# Shaping an antibody against ribosome-binding factor A

The target is ribosome-binding factor A from a Clostridiales bacterium, a protein of a family that helps the small ribosomal subunit mature.

Target sequence: MSERILRVNSEIQKAISYIIANEIKNPLIKGLITVTKVDTTADLDQCKVYLSIFEEDTKDEVFNQIKHSAGFIRRELARAVDLRKVPFLTFYLDESFAYGSKIDETINKINEDRNN

Starting antibody Fv: VH: QVQLVQSGAEVKKPGASVKVSCKASGYTSPFYTDSWVRQAPGQGIEWMGWISSFFDELNYAQKVQGRVTMTTDRSTSTAYMDLRSLRSDDTAVYYCARDKPAIVFLGGLGQGMAVWGQGTTVTVSS VL: DVVMTQSPLSLPVTLGQPASISCRSSQSLLDEFGNSRLNWFQQRPGQSPRRLIYKASNRSSGVPDRFSGSGSGTDFTLKISRVEAEDVGFYYCMQGVQASPTFGGGTKVEIK

Predicted starting complex, target first:
């Protein structure tokens, strides 16, 4: 991967993170959402956006709502930065962090059971 | 409607410093690049530098490298240009201009200098 | 540094007639994706510059459609299809392909 695409990915990641956190008005898109990785093709045609969604009980609903908002997010990206071609966005779940949260919940429950 | 309002005219002696401000009002985004140029009396436009607010990038013209500092305050949407060790040939109208930032491929300005301030006259005389 | 050469330096025009300004760069202004990074600015007497055209041919918001830009690579043209009195002033091209942009020397447009 060229140094240019690494820079593009870093800047697009920052811009998309801001747009999701501050520009989306869909009330179903709520909770802690992290853009963990962005992977943009060299021709700027496609951009894969990887998301971590902390709240497990609403994760699938939130993810589907973000996918439905892809056009809005793309338009806001085009408004925010100057790119020769604004990539189409495809969203994926990054579930590596969800496992860590389940471990923490299990540990807390074990500690609560011991104290009672 | 975005407006850039610059600080007032300055008269300085050689060796002094000047700090020009440029405050944006209207629709505000954290994604912008502020450029500084100057225009000596009866002359064309000379680029001095630019600073990107969100991506923390900055570039100075070689001619003023070492004498200029450009900063931005995102909380007030204000850019500053501080020019030190003034000479008589620094006498000019100084302009700020804002545009959305280019994602860095070549270090260019992308669409470049979409909105301009009204200018600040700096006169350097003995 | 990319040298930007404008011609003519002075352009007397007749109201209602077309006008054309040339800008030539010492090296290609094409970016990696085929866009020519050339902007045009207008500076009316006593005013700050105003961007007219970006990326060689795209009009900025609020710019009348009588202004058009053309060209690619090293040779560029700004055209005014029908000159109006308010078009008097200086016109500058600028390259944005390098980290350090450079301006042309300017073209003074004035009514005959």
């Amino acid at each position: 991967m060229s140094e240019r695409i690494l820079r593009v990915n870093s800047e697009i990641q920052k811009a998309i993170s801001y747009i999701i956190a501050n520009e989306i008005k869909n009330p179903l898109i709520k909770g802690l959402i992290t853009v963990t990785k962005v992977d943009t093709t060299a021709d700027l045609d496609q951009c894969k956006v990887y998301l971590s969604i902390f709240e497990e009980d609403t994760k699938d609903e939130v993810f589907n709502q973000i996918k439905h908002s892809a056009g809005f997010i793309r338009r806001e990206l085009a408004r925010a930065v100057d790119l020769r071609k604004v990539p189409f966005l495809t969203f994926y779940l990054d579930e590596s962090f969800a496992y860590g949260s389940k471990i923490d919940e299990t540990i807390n429950k074990i500690n609560e059971d011991r104290n009672n | 409607q975005v407006q850039l309002v610059q600080s007032g005219a300055e008269v300085k002696k050689p060796g002094a410093s000047v700090k020009v401000s440029c405050k944006a009002s209207g629709y505000t985004s954290p994604f912008y690049t502020d450029s500084w140029v100057r225009q000596a009396p009866g002359q064309g436009i000379e680029w001095m530098g630019w600073i990107s607010s969100f991506f923390d990038e900055l570039n100075y013209a070689q001619k003023v490298q070492g004498r200029v500092t450009m900063t931005t305050d995102r909380s007030t949407s204000t850019a500053y240009m501080d020019l030190r060790s003034l000479r008589s040939d620094d006498t000019a109208v100084y302009y700020c201009a804002r545009d959305k930032p280019a994602i860095v491929f070549l270090g260019g300005l992308g669409q470049g200098m979409a909105v301009w301030g009204q200018g600040t006259t700096v006169t350097v005389s003995s | 540094d990319v040298v930007m050469t404008q011609s003519p330096l002075s352009l007397p025009v007749t109201l209602g007639q077309p006008a054309s300004i040339s800008c030539r760069s010492s090296q290609s202004l094409l970016d990696e994706f085929g866009n020519s990074r050339l902007n045009w600015f207008q500076q009316r007497p006593g005013q700050s510059p105003r961007r007219l055209i970006y990326k060689a041919s795209n009009r900025s918001s609020g710019v009348p459609d009588r202004f058009s830009g053309s060209g690619s690579g090293t040779d560029f043209t700004l055209k005014i299809s029908r000159v109006e009195a308010e078009d008097v002033g200086f016109y500058y091209c600028m390259q944005g392909v390098q980290a350090s942009p450079t301006f042309g020397g300017g073209t003074k447009v004035e009514i005959k």

The site combines a helical surface, running from E3 to Y18, with a helix end and loop spanning A78 to R84. L44 also contributes. All structures and binding effects here are computed, and none is measured.

Antibody residues are marked VH or VL, and unmarked residues are the target's. Numbering is sequential along each chain. Each mutant is compared with the template, the best design so far.

## 1. VH F105I/VH Q111F/VL N35Q

VH F105, in CDR-H3, packs against R4, while VH Q111 and VL N35 only graze D82 and R84, respectively. Is this mutant a predicted gain, loss or neutral for binding?

Result: A large loss, so the template stays. The mutant cannot be placed reliably on the target, and no single change can be blamed.

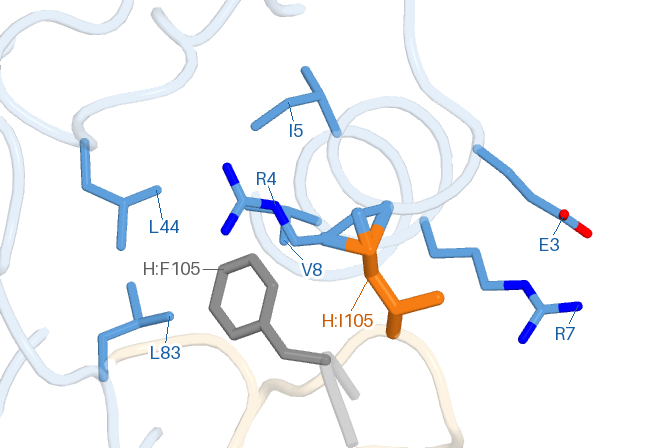
VH F105I is shown near R4, R7 and V8, with the old side chain gray, the new one orange and target residues blue. Here and below, any dashes link polar atoms that lie close in one sampled model; only those that persist from model to model count as bonds in the text.

## 2. VL E32W

VL E32, in CDR-L1, lies against R4 and forms a salt bridge with it. Is the mutant a stronger binder in the model?

Result: No, it is predicted to be far weaker and is dropped. No dependable binding geometry emerges. Tryptophan probably costs the charge pairing, and its bulk may also fit poorly.

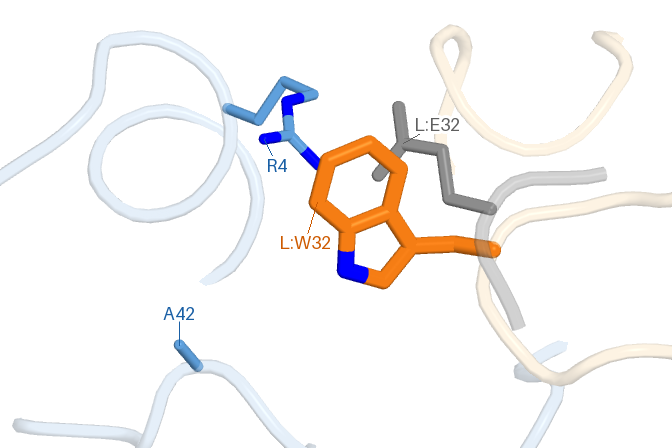
VL E32W is overlaid on the template's pose, with R4 and A42.

## 3. VH F31I

VH F31, in CDR-H1, rests on A15, Y18 and A80. Would the change hurt the predicted grip?

Result: No, it would improve it, and this becomes the template. VH I31 keeps Y18 and A80, while VH F54 takes over A15. A smaller hydrophobic side chain may let the two share this patch more comfortably.

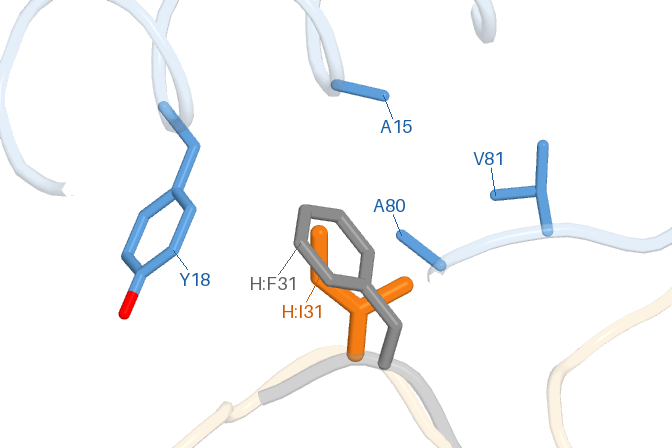
VH F31I is shown with A15, Y18, A80 and V81.

## 4. VH P101N/VH G107V/VL R37M

VH P101 touches V81 and hydrogen-bonds to D82, backbone to backbone. VH G107 has no steady contact. VL R37 forms a salt bridge with D82 and lies against the like-charged R84. How would you label the predicted effect on binding?

Result: A large loss, and the template stands. The model finds no convincing placement. Losing the salt bridge or distorting CDR-H3 could explain this, but the changes are not tested separately.

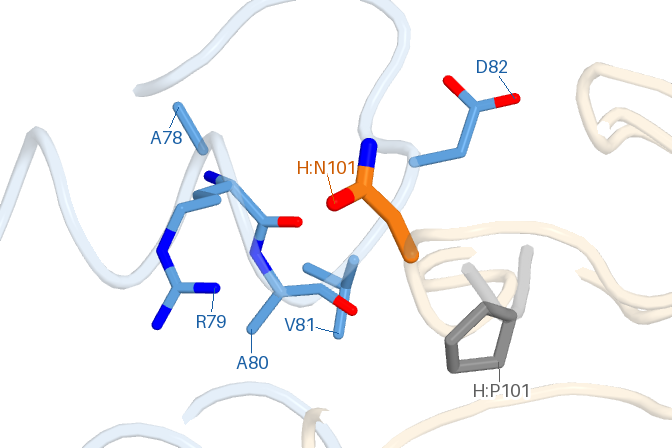
VH P101N is overlaid on the template's pose, beside A78 through D82.

## 5. VH G110N

VH G110, in CDR-H3, has no lasting contact with the target. Is the mutant expected to bind more strongly?

Result: No, it is predicted to be weaker and is set aside. Asparagine makes no steady contact either, so contacts do not explain the loss. The loop may need glycine's flexibility here.

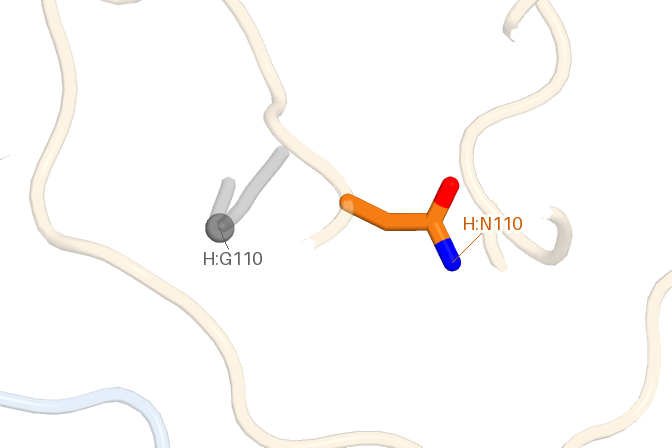
VH G110N is shown with the old binder overlaid on the new pose and no target residue close enough to draw.

## 6. VH F105A

VH F105 lies against R4 and R7. Would alanine weaken the modelled grip?

Result: No, predicted binding improves, and the change is kept. VH A105 still touches both arginines and adds a backbone hydrogen bond to R4. Its neighbor VH L106 now reaches V8 and L44. Removing the ring probably lets the loop settle closer.

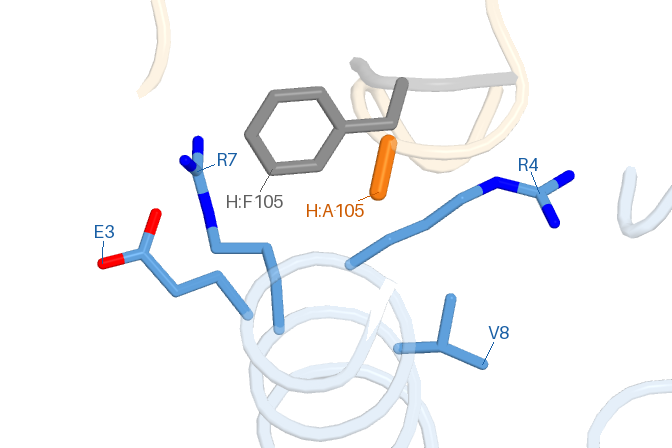
VH F105A is shown with E3, R4, R7 and V8.

## 7. VH I103L/VH V104G/VL N35I

VH I103 touches V8, E11, V81 and L83, and its backbone pairs with that of D82. VH V104 brushes R7 and E11, and VL N35 has no steady contact. Does the model call this gain, loss or neutral?

Result: A gain in predicted binding, and all three changes carry forward. VH L103 keeps the old contacts except V8, which VH G104 just grazes. VL I35 packs against R84, VL F33 gains I5 and V8, and VL E32 gains R4. Some VH contacts with R7, Y18 and V81 disappear. Better light-chain packing may outweigh those losses, though no one change earns the credit.

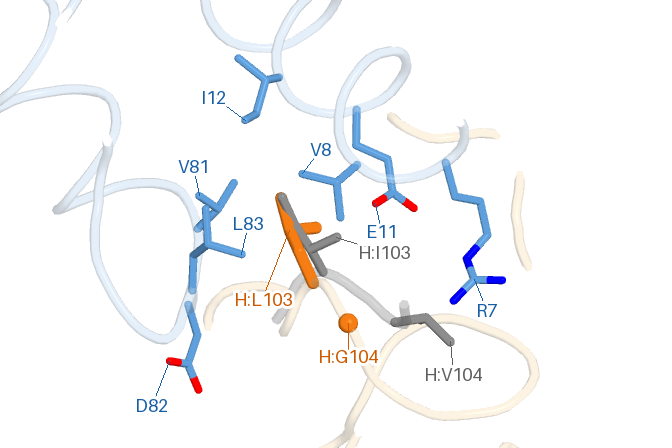
VH I103L/VH V104G is shown with V8, E11, V81, D82 and L83.

## 8. VH P101V/VH A102I

VH P101 shares a backbone hydrogen bond with D82, and VH A102 rests against that same residue. Is the mutant predicted to bind better?

Result: Yes, and it becomes the template. VH V101 bonds to the backbones of both A80 and D82, VH I102 stays against D82, and VH K100 gains R79. Unlike proline, valine has a backbone NH to donate, which plausibly extends the pairing, although the isoleucine may contribute too.

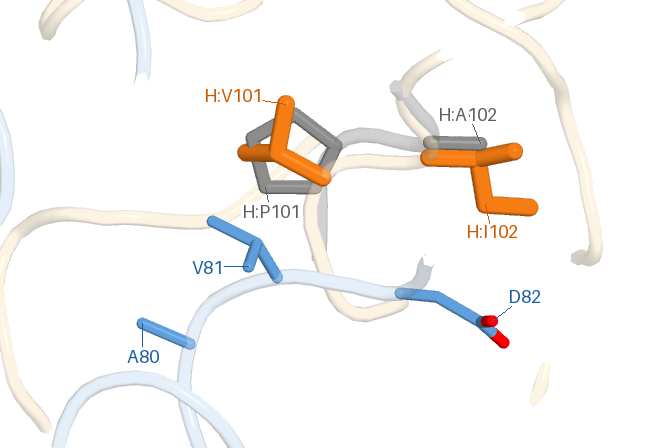
VH P101V/VH A102I is shown with A80, V81 and D82.

## 9. VH E57M

VH E57, in CDR-H2, forms a salt bridge with R7 but sits near the like-charged E11. Would methionine hurt the computed grip?

Result: Yes, predicted binding weakens, and glutamate stays. VH M57 finds no steady partner, although VH L103 picks up R4, V8 and I12. The salt bridge appears to be worth more than relief from the repulsion.

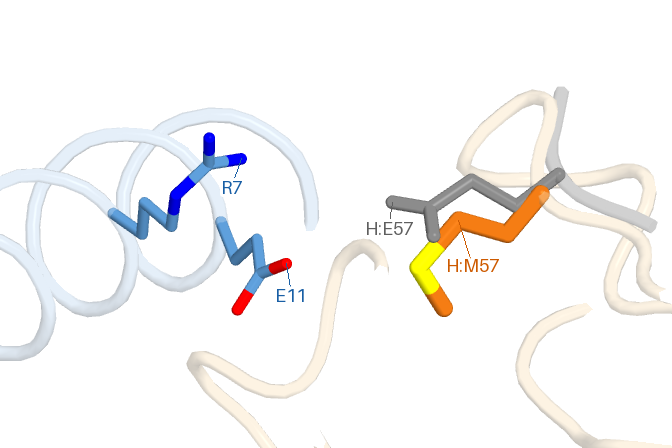
VH E57M is shown with R7 and E11.

## 10. VH D99G

VH D99, at the base of CDR-H3, makes no stable target contact. Which label fits the predicted binding: gain, loss or neutral?

Result: A loss, so the template is unchanged. Glycine has no steady contact either, leaving the cause unclear. Aspartate may help hold the loop in shape.

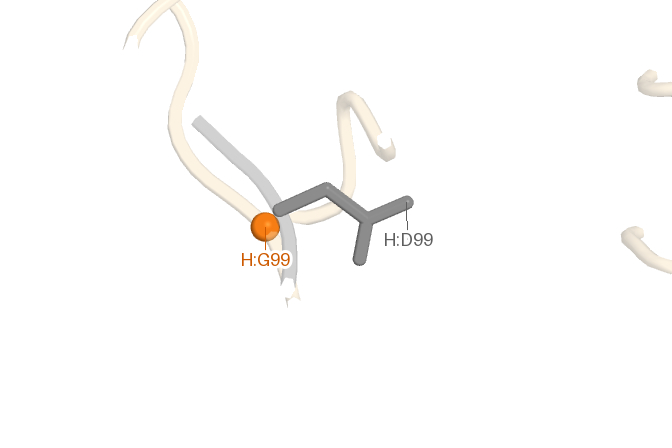
VH D99G is shown, with no target residue near enough to draw.

## 11. VH Y32R/VH L109R/VL E32D

VH Y32 has no steady contact, VH L109 skims E11, and VL E32 lies against R4. Is this a stronger binder by prediction?

Result: Yes, the model favors it, and all three changes are kept. VH R109 forms a salt bridge with E11 despite lying near R7. VL D32 stays against R4, and VH R32 has no steady partner. The backbones of VH G104 and VH A105 gain hydrogen bonds to E11 and R7, respectively, while VL F33 loses I5 and V8. The new polar contacts plausibly help, but no change is isolated.

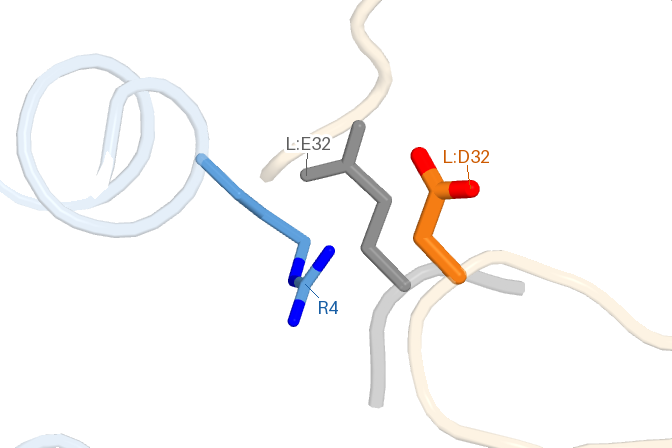
VL E32D is shown with R4.

## 12. VH P30L/VH V101W/VH I102P

VH P30 packs against Y18, VH V101 pairs with the A80 and D82 backbones, and VH I102 touches D82. Would these changes loosen the predicted hold?

Result: Yes, severely, and they are discarded. No trustworthy complex is modelled. A bulky tryptophan followed by a rigid proline could disrupt the backbone pairing, though VH P30L may share the blame.

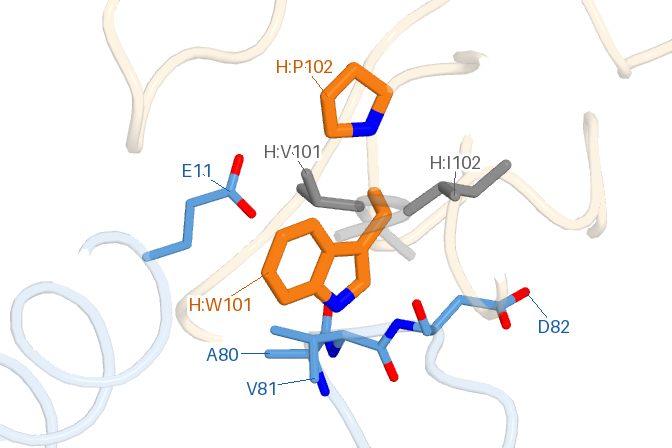
VH V101W/VH I102P is overlaid on the template's pose, with E11, A80, V81 and D82.

## 13. VH F54K/VL K55R

VH F54, in CDR-H2, covers K14, A15 and Y18 and makes a backbone hydrogen bond to K14. VL K55, in CDR-L2, forms a salt bridge with D82. Is the expected effect on binding a gain, a loss or neutral?

Result: A large loss, and the template remains. VH K54 retains only Y18, and the VH G104 bond to E11 goes. VL R55 keeps the salt bridge and adds a hydrogen bond to the L83 backbone. Trading an aromatic ring for a positive charge beside K14 is the likelier cause, though it is not tested alone.

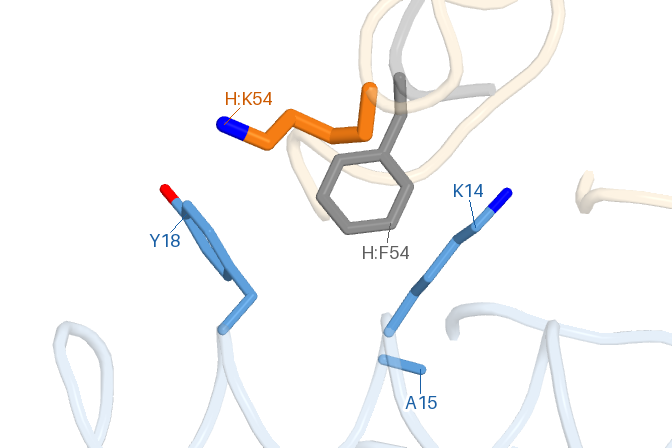
VH F54K is shown with K14, A15 and Y18.

## 14. VH F55L/VH A105G/VL F33W

VH F55 packs against E11 and K14, and the VH A105 backbone bonds to R7. VL F33 touches R4, L44, L83 and R84, with a backbone hydrogen bond to R84. Does the model make this a stronger binder?

Result: No, it is predicted to be far weaker and is not kept. VH L55 only brushes its partners, while VH G105 retains the R7 bond. VL W33 adds V8 but loses the hydrogen bond to R84, and VH L103 loses L83. Poorer fit at either aromatic position could be responsible.

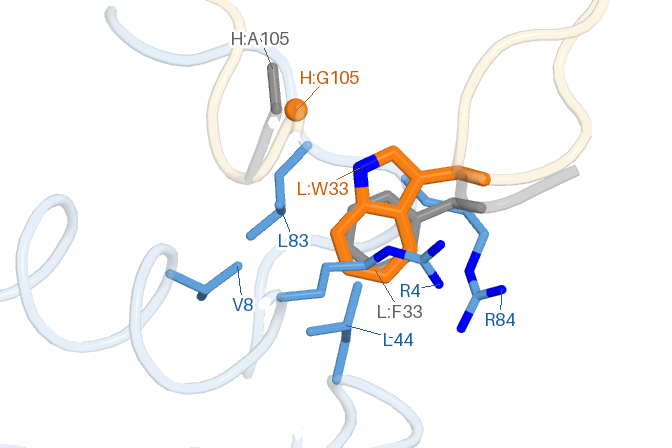
VL F33W/VH A105G is shown with R4, V8, L44, L83 and R84.

## What the target wants from a binder

The best design is mutant 11, predicted to bind far better than the start, with a confidently modelled interface. It carries VH F31I/Y32R/P101V/A102I/I103L/V104G/F105A/L109R and VL E32D/N35I.

Final sequences: VH: QVQLVQSGAEVKKPGASVKVSCKASGYTSPIRTDSWVRQAPGQGIEWMGWISSFFDELNYAQKVQGRVTMTTDRSTSTAYMDLRSLRSDDTAVYYCARDKVILGALGGRGQGMAVWGQGTTVTVSS VL: DVVMTQSPLSLPVTLGQPASISCRSSQSLLDDFGISRLNWFQQRPGQSPRRLIYKASNRSSGVPDRFSGSGSGTDFTLKISRVEAEDVGFYYCMQGVQASPTFGGGTKVEIK

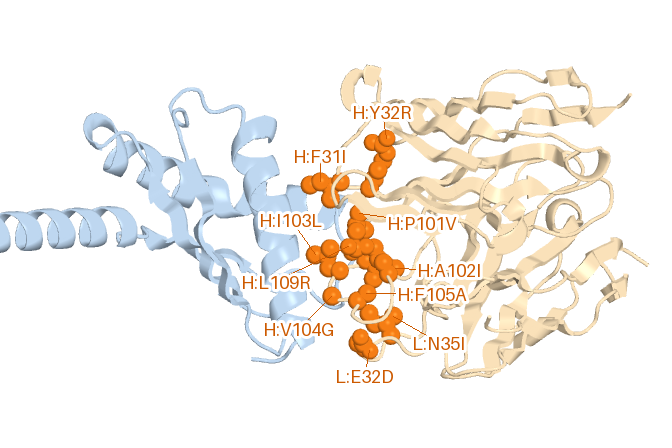
The final complex is shown with the target pale blue, the binder pale orange and the side chains that differ from the start as orange spheres.

The predictions favor a CDR-H3 that pairs its backbone with A80 and D82 through VH V101 and VH L103, with the leucine also covering V81 and L83. Small residues at VH 104 and 105 suit the helix, where their backbones bond to E11 and R7.

Hydrophobic packing flanks this loop. VH I31 and VH F54 share A15 and Y18, VH F55 lies along E11 and K14, and VL F33 meets L44, L83 and R84. The favored charges complement the target: acidic VH E57 faces R7, acidic VL D32 faces R4, basic VH R109 meets E11, and basic VL R37 and VL K55 meet D82.

Single changes argue against tryptophan at VL 32, methionine at VH 57, and a return to phenylalanine at VH 31 or 105. They also favor keeping VH D99 and VH G110, although neither steadily touches the target. Grouped changes suggest, less firmly, avoiding proline at VH 102, a positive charge at VH 54, and resizing VH F55 or VL F33.